The binder, an antibody Fv, covered a helix, the neighbouring strands and nearby loops of a heavy-metal-associated domain-containing protein from Planctomycetales. All structures and outcomes described here were computed, and none was measured.

Target sequence: MNQPVRLLVSAMLLTGWLVSTANAASPVKNASAIVVKDMHCATCAQKIAAKLYAVPAVLEVRADVKSNTAYIVPQSNKQVSPRALWEAVEAAGFEPVALNGPSGSFKSKPTK

Starting design: VH: QVQLVQSGAEVKKPGASVKVSCKGSGYTFTDYKMHWVRQAPGQRLEWIGEILPGYGTTKYNQKFKGRVTLTVDISASTAYMELSSLRSEDTAVYYCARTDRRTGTPGDIWGQGTLVTVSS VL: DVVMTQSPLSLPVTPGEPASISCRSSQSLLEGKFVSWLNWYLQKPGQSPQLLIYGVSLRLSGVPDRFSGSGSGTDFTLKISRVEAEDVGVYYCMQKSYYSTTFGQGTKVEIK

Modelled complex:
């Protein structure tokens, strides 16, 4: 009557649910991340996201208030200018802190 | 003259599957997300999911996850929505809608709609 | 899921008079991890939905300025300053968060 192996299989099914939350972080090739000083409110994040969407070759923007970071997905087989992303955050009235993307990492306004 | 043209109406029995097509023209297909939205008779619009055509990445309304599959044929500039294990409650008009680039939401360009009727 | 509740569900109007449609979200659109969006759509009789207002208050190009949107948090309003015969149809509010997109029940605007 002892079936410890069946109990272990049941426990493995429970751990499968924790893995499903990782799918939201699936990397998109060529994505950029820009860290913004004081993007702590939803209205601030909305203004920033709207300016980032206007940058040429941008397909999708995710603005994460908790991490002060906006994530930018480019259009397929196109590149987004890191300078344009930086300037879009400035145009929204906010200060970029860092940008990481396919063109490199920046702690000040990119030259292109 | 950007447009989305969908496949014709379908009549299905419960338990069957349906695959609706949506052909885009007048724009670069991979530059935009595609949304799918349905409307049962007399009911509200209901978002089904979205696909990024160049990446193949999908998001689904959890209500439909497990029964819906979104795909694309990039060479044909065509998106597909397949819904399986059909029920009478799935009777609806199914729309494709191109994303609005300013917000990533269903935008200003929608297909004409495809009526799917599920009856025994 | 975020539930969107519209009122009224039926709105008979006299041409030339104003109309106002309320939309309430079950969760504040200011409090999510990611930026949330609030849009208004019109579905004219026999047609596909069309976008009117995005980001609470921004009119799509070509949308007449008699349409205005306002609101914040959980409460949003679409106003039509002077209803015209071409404005009849069903109006939907919609919210988009990163994980979900939901529509209101619709408000049917018709000439009485």
């Amino acid at each position: 009557m002892n079936q410890p192996v069946r109990l272990l299989v049941s426990a493995m099914l429970l751990t499968g649910w924790l893995v499903s939350t990782a799918n939201a972080a699936s990397p998109v090739k060529n994505a950029s991340a820009i860290v913004v000083k004081d993007m702590h409110c939803a209205t601030c994040a909305q203004k920033i996201a709207a300016k980032l969407y206007a940058v040429p070759a941008v397909l999708e923007v995710r603005a994460d208030v908790k991490s002060n970071t906006a994530y930018i997905v480019p259009q397929s087989n196109k590149q987004v200018s890191p300078r344009a992303l930086w300037e879009a955050v400035e145009a929204a009235g906010f200060e970029p802190v860092a940008l990481n993307g396919p063109s490199g990492s920046f702690k000040s306004k990119p030259t292109k | 003259q950007v447009q989305l043209v969908q496949s014709g109406a379908e009549v299905k029995k419960p338990g069957a599957s349906v695959k609706v097509s949506c052909k885009g023209s007048g724009y670069t297909f991979t530059d935009y997300k595609m949304h799918w939205v349905r409307q049962a008779p007399g009911q509200r619009l209901e978002w089904i999911g979205e696909i990024l055509p160049g990446y193949g990445t999908t998001k689904y309304n959890q209500k439909f996850k497990g029964r819906v599959t979104l795909t694309v044929d990039i060479s044909a500039s065509t998106a597909y929505m397949e819904l399986s294990s059909l029920r009478s409650e799935d009777t609806a008009v199914y729309y494709c809608a191109r994303t609005d680039r300013r917000t990533g939401t269903p935008g200003d360009i929608w297909g004409q709609g495809t009526l799917v009727t599920v009856s025994s | 899921d975020v539930v969107m509740t519209q009122s009224p569900l039926s709105l008979p109007v006299t041409p030339g008079e104003p109309a106002s449609i309320s939309c309430r979200s079950s969760q504040s659109l200011l409090e999510g991890k990611f930026v949330s969006w609030l849009n208004w759509y019109l579905q004219k009789p026999g047609q596909s939905p069309q976008l009117l207002i995005y980001g609470v208050s921004l009119r799509l190009s070509g949308v007449p300025d008699r349409f205005s949107g306002s609101g914040s948090g959980t409460d949003f309003t679409l106003k039509i300053s002077r209803v015209e015969a071409e404005d009849v149809g069903v109006y939907y509010c919609m919210q988009k968060s990163y994980y979900s997109t939901t529509f209101g029940q619709g408000t049917k605007v018709e000439i009485k």

HC and LC mark the binder's heavy and light chains, each numbered sequentially. Initially, the first LC loop lay across the target's helix (A42 to Y53) and strand (R62 to D64). HC Y55 rested on target L59 and V73, while HC D31 and K33 formed salt bridges with target K78 and E60, respectively.

The first mutant changed L to F at position 30 of the LC, where leucine lay against target A42. In this variant, predicted recognition of the target was intact, and the starting design was retained. Phenylalanine met the same alanine, apparently gaining little from its size, and the salt bridge from LC K33 to target D64 disappeared.

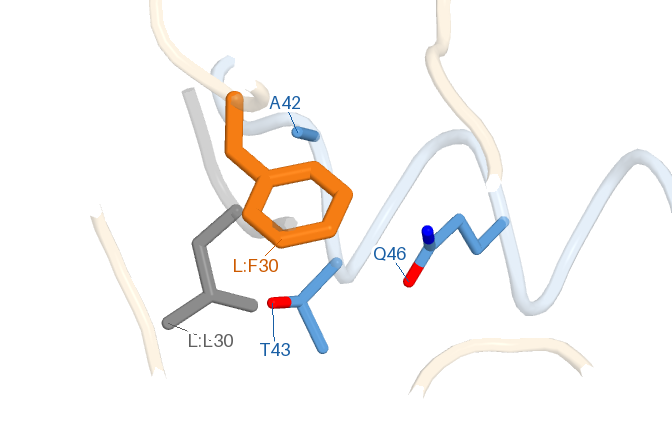
LC L to F at position 30 beside target A42, T43 and Q46, with the old side chain gray, the new one orange and target residues blue. Throughout, dashed lines are the polar contacts of just the one model drawn; the description keeps to bonds found in a majority of the models.

Y to F at position 32 of the HC altered a residue that grazed target L59. Under this mutation, the modelled interface became neither stronger nor weaker, and tyrosine stayed. Phenylalanine made the same marginal contact, suggesting that the hydroxyl contributed little.

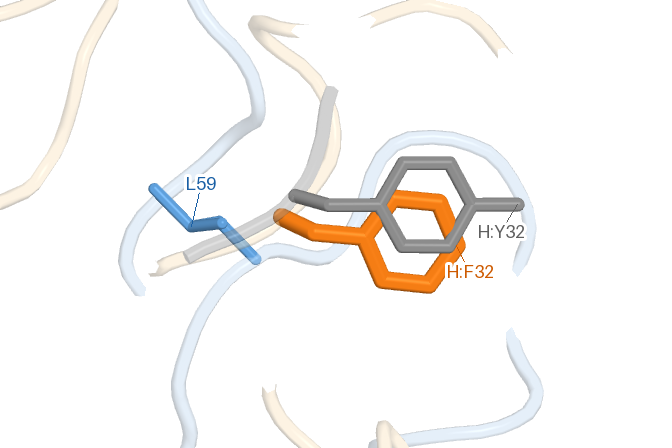
HC Y to F at position 32, with target L59.

L to N at position 52 of the HC replaced a leucine resting on target L59. The mutation was expected to leave binding about unchanged and was not kept. Asparagine only brushed L59, the pose shifted, and target E60 lost both its packing with HC K33 and its closeness to HC E50. Reduced charge repulsion may have offset the lost packing.

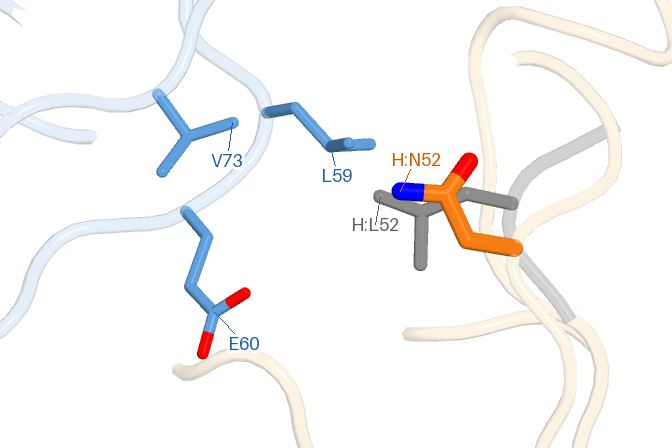
HC L to N at position 52, with target L59, E60 and V73.

The next mutant combined T to S at position 103 and D to G at position 108, both in the HC. The threonine's backbone had hydrogen-bonded to target Y53, whereas the aspartate had no persistent target contact. Predicted recognition was far better, and this became the best design so far. Serine only skimmed Y53, glycine made no lasting contact, and HC K33 and Y55 lost packing against target E60 and L59, respectively. These contacts did not explain the gain, and this mutant alone could not apportion it between the mutations.

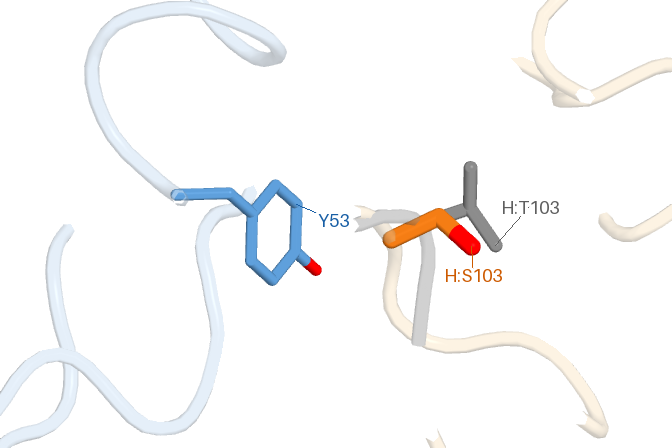
HC T to S at position 103, with target Y53.

K to N at position 33 of the LC removed a lysine that formed a salt bridge with target D64. The computed interface was about as strong as before, and lysine was retained. Asparagine made a backbone hydrogen bond with target V65 and lay against K66, while HC Y55 exchanged target S76 for N30. The salt bridge thus appeared replaceable.

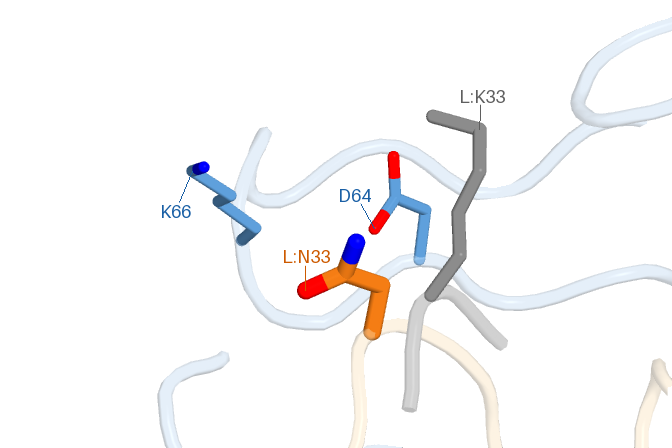
LC K to N at position 33, with target D64 and K66.

S to T at position 103 of the HC was paired with W to F at position 37 of the LC. The serine had grazed target Y53, and the tryptophan had covered target A49. Together, the mutations were predicted to weaken binding greatly, and neither was kept. Threonine still grazed Y53, but phenylalanine scarcely reached target Q46. Contacts gained elsewhere, including a hydrogen bond from LC Y98 to target R62, evidently did not compensate. Either reduced helix coverage or the altered HC loop could have been responsible.

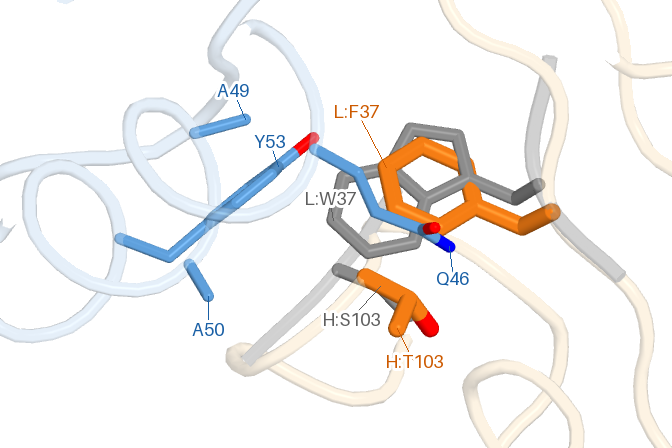
LC W to F at position 37 and HC S to T at position 103, with target Q46, A49, A50 and Y53.

R to T at position 101 of the HC shortened a side chain that ran loosely along target Y53 to V58 and Q75. In this variant, modelled recognition was poorer, so arginine stayed. Threonine held no consistent target contact, and the binder moved. The long arginine's light contacts may together have helped to position it.

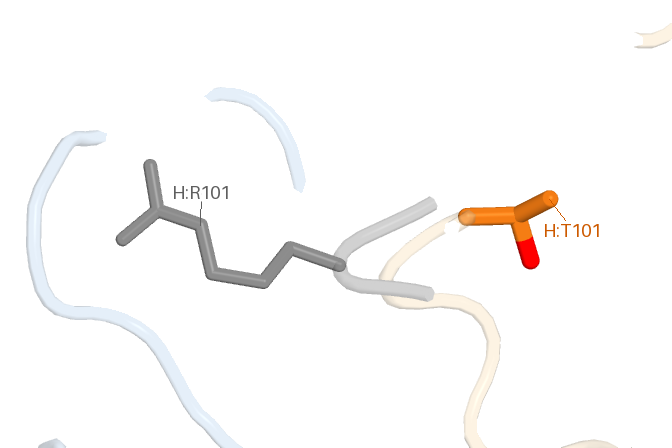
HC R to T at position 101, with the old binder overlaid on the new pose and no target residue near enough to draw.

G to Y at position 54 of the HC placed a ring where glycine had lightly touched target S76. Under this mutation, the predicted interface became much weaker, and glycine was retained. Tyrosine engaged S76 no more closely, the pose changed, and HC Y55 lost its packing on target V73. The loop probably needed glycine's small size or backbone freedom to seat its neighbour.

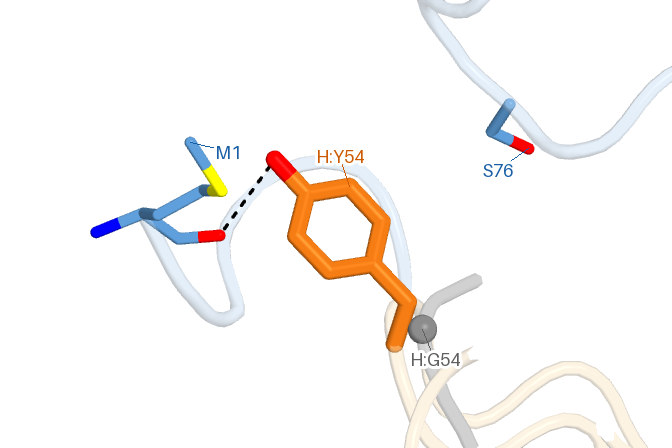
HC G to Y at position 54, with target M1 and S76 and the old binder overlaid on the new pose.

V to I at position 56 of the LC enlarged a residue that just reached target Q46. The mutation was expected to strengthen binding and joined the best design so far. Isoleucine settled against Q46, while LC L29 gained packing on target A42 and LC L30 on target V65. The added carbon plausibly filled a gap beside the helix.

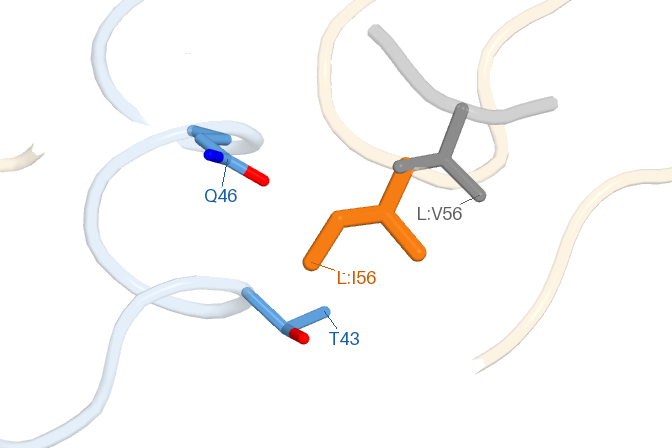
LC V to I at position 56, with target T43 and Q46.

S to T at position 103 of the HC was then made alone, at the serine that skimmed target Y53. Predicted recognition was far poorer, and serine stayed. Threonine touched Y53 just as lightly, but the pose shifted. This isolated a preference for serine, perhaps because threonine's branching methyl group disturbed the loop, and suggested that this position contributed to both earlier double mutants' outcomes.

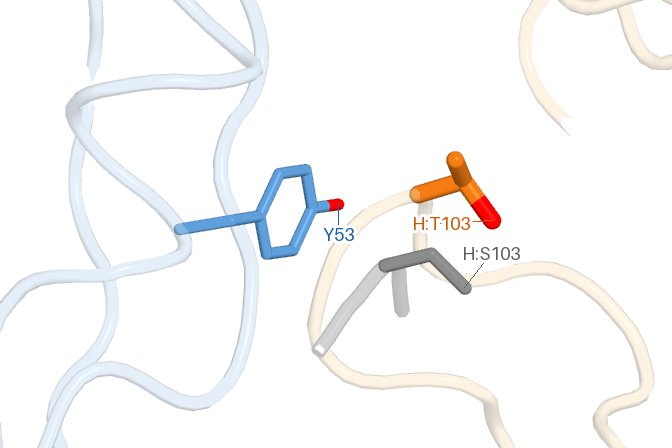
HC S to T at position 103, with target Y53 and the old binder overlaid on the new pose.

L to T at position 52 of the HC again replaced the leucine lying on target L59. The computed interface became stronger, and threonine entered the best design so far. It only brushed L59, HC E50 no longer sat near target E60, and LC F34 gained contact with target A25. Relief of repulsion may have helped, but asparagine had also separated the glutamates without benefit in an earlier background. Threonine's branched shape may have suited the site better.

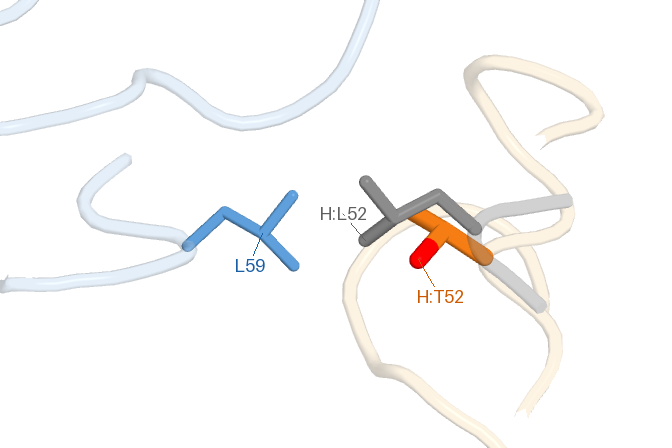
HC L to T at position 52, with target L59.

T to V at position 30 of the HC accompanied Y to F at position 54 of the LC framework. The old residues had marginal contacts with target S76 and A50, respectively. The pair was predicted to leave binding essentially unchanged and was not carried forward. Neither new residue kept a stable target contact, and LC F34 lost target A25. Both hydroxyls seemed dispensable at these peripheral sites.

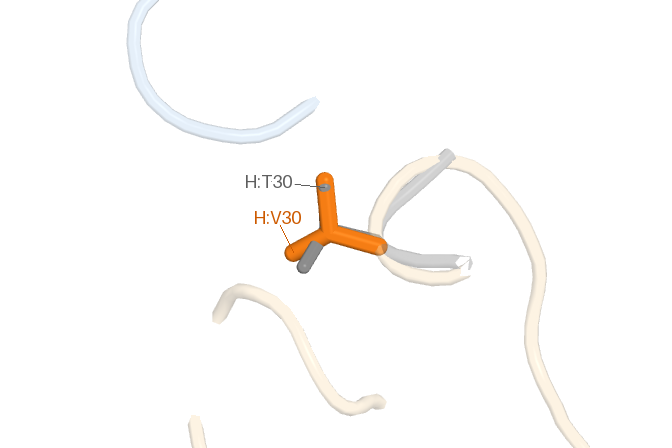
HC T to V at position 30, with the old binder overlaid on the new pose and no target residue near enough to draw.

W to H at position 37 of the LC replaced the ring lying over target Q46 and A49. In this variant, modelled recognition was intact, and tryptophan was retained. Histidine only grazed Q46, and LC I56 also lost its packing there. The contacts did not explain this tolerance, which suggested that the large ring was not essential.

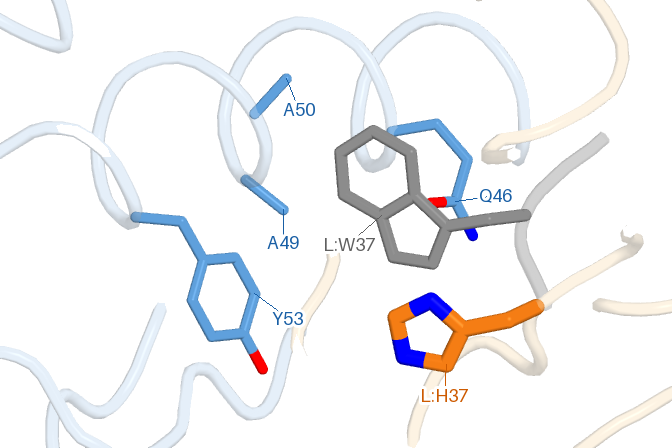
LC W to H at position 37, with target Q46, A49, A50 and Y53.

F to H at position 34 of the LC changed a ring nestled among target A25, R62, A63, D64 and Y71. The mutation was expected to weaken binding and was discarded. Histidine kept only a glancing contact with R62, the pose shifted, and LC L29, L30 and V35 lost packing on target A42, V65 and A45, respectively. The smaller, more polar ring probably anchored this loop less well.

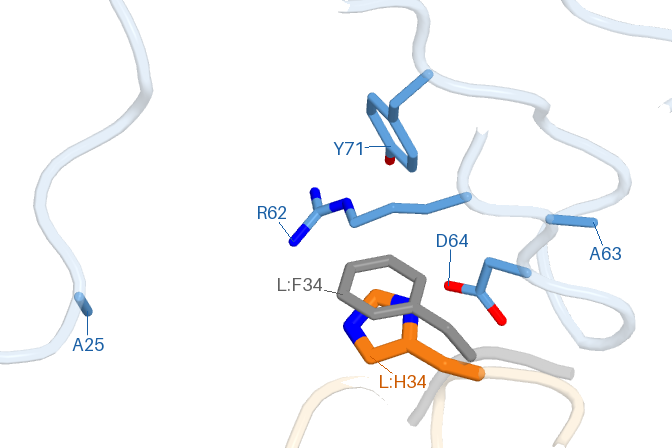
LC F to H at position 34, with target A25, R62, A63, D64 and Y71.

The best design overall carried L to T at position 52, T to S at position 103 and D to G at position 108 in the HC, with V to I at position 56 in the LC. Its interface was confidently modelled, and its predicted binding was far better than that of the start.

Final design: VH: QVQLVQSGAEVKKPGASVKVSCKGSGYTFTDYKMHWVRQAPGQRLEWIGEITPGYGTTKYNQKFKGRVTLTVDISASTAYMELSSLRSEDTAVYYCARTDRRSGTPGGIWGQGTLVTVSS VL: DVVMTQSPLSLPVTPGEPASISCRSSQSLLEGKFVSWLNWYLQKPGQSPQLLIYGISLRLSGVPDRFSGSGSGTDFTLKISRVEAEDVGVYYCMQKSYYSTTFGQGTKVEIK

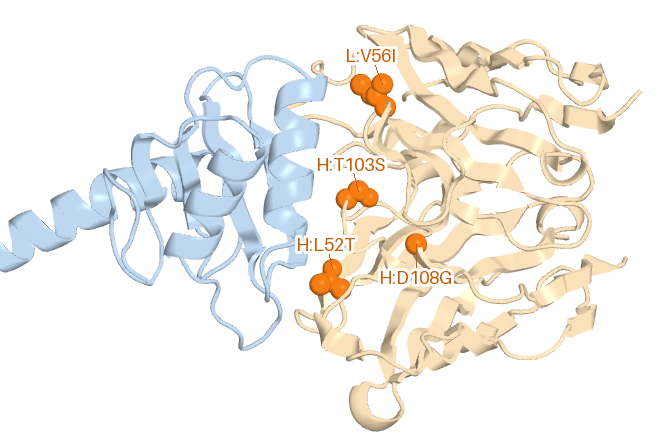
The final complex, with the target pale blue, the binder pale orange and side chains differing from the start as orange spheres.

Against this target, the predictions favoured a nonpolar aromatic ring at LC 34 over the target's R62 to D64 strand, aliphatic residues at LC 29, 30 and 35 around target A42, and isoleucine at LC 56 against target Q46. In the HC, Y55 covered target L59 and V73, while D31 and K33 paired with target K78 and E60, although these HC residues were never varied.

Lightly contacting HC side chains mattered too: the predictions preferred threonine at 52, glycine at 54, arginine at 101 and serine at 103, while glycine at 108 was never tested alone. They tolerated asparagine at LC 33 and histidine at LC 37. They disfavoured histidine at LC 34, shortening HC 101 to threonine and, most strongly, a bulky ring at HC 54 or threonine at HC 103.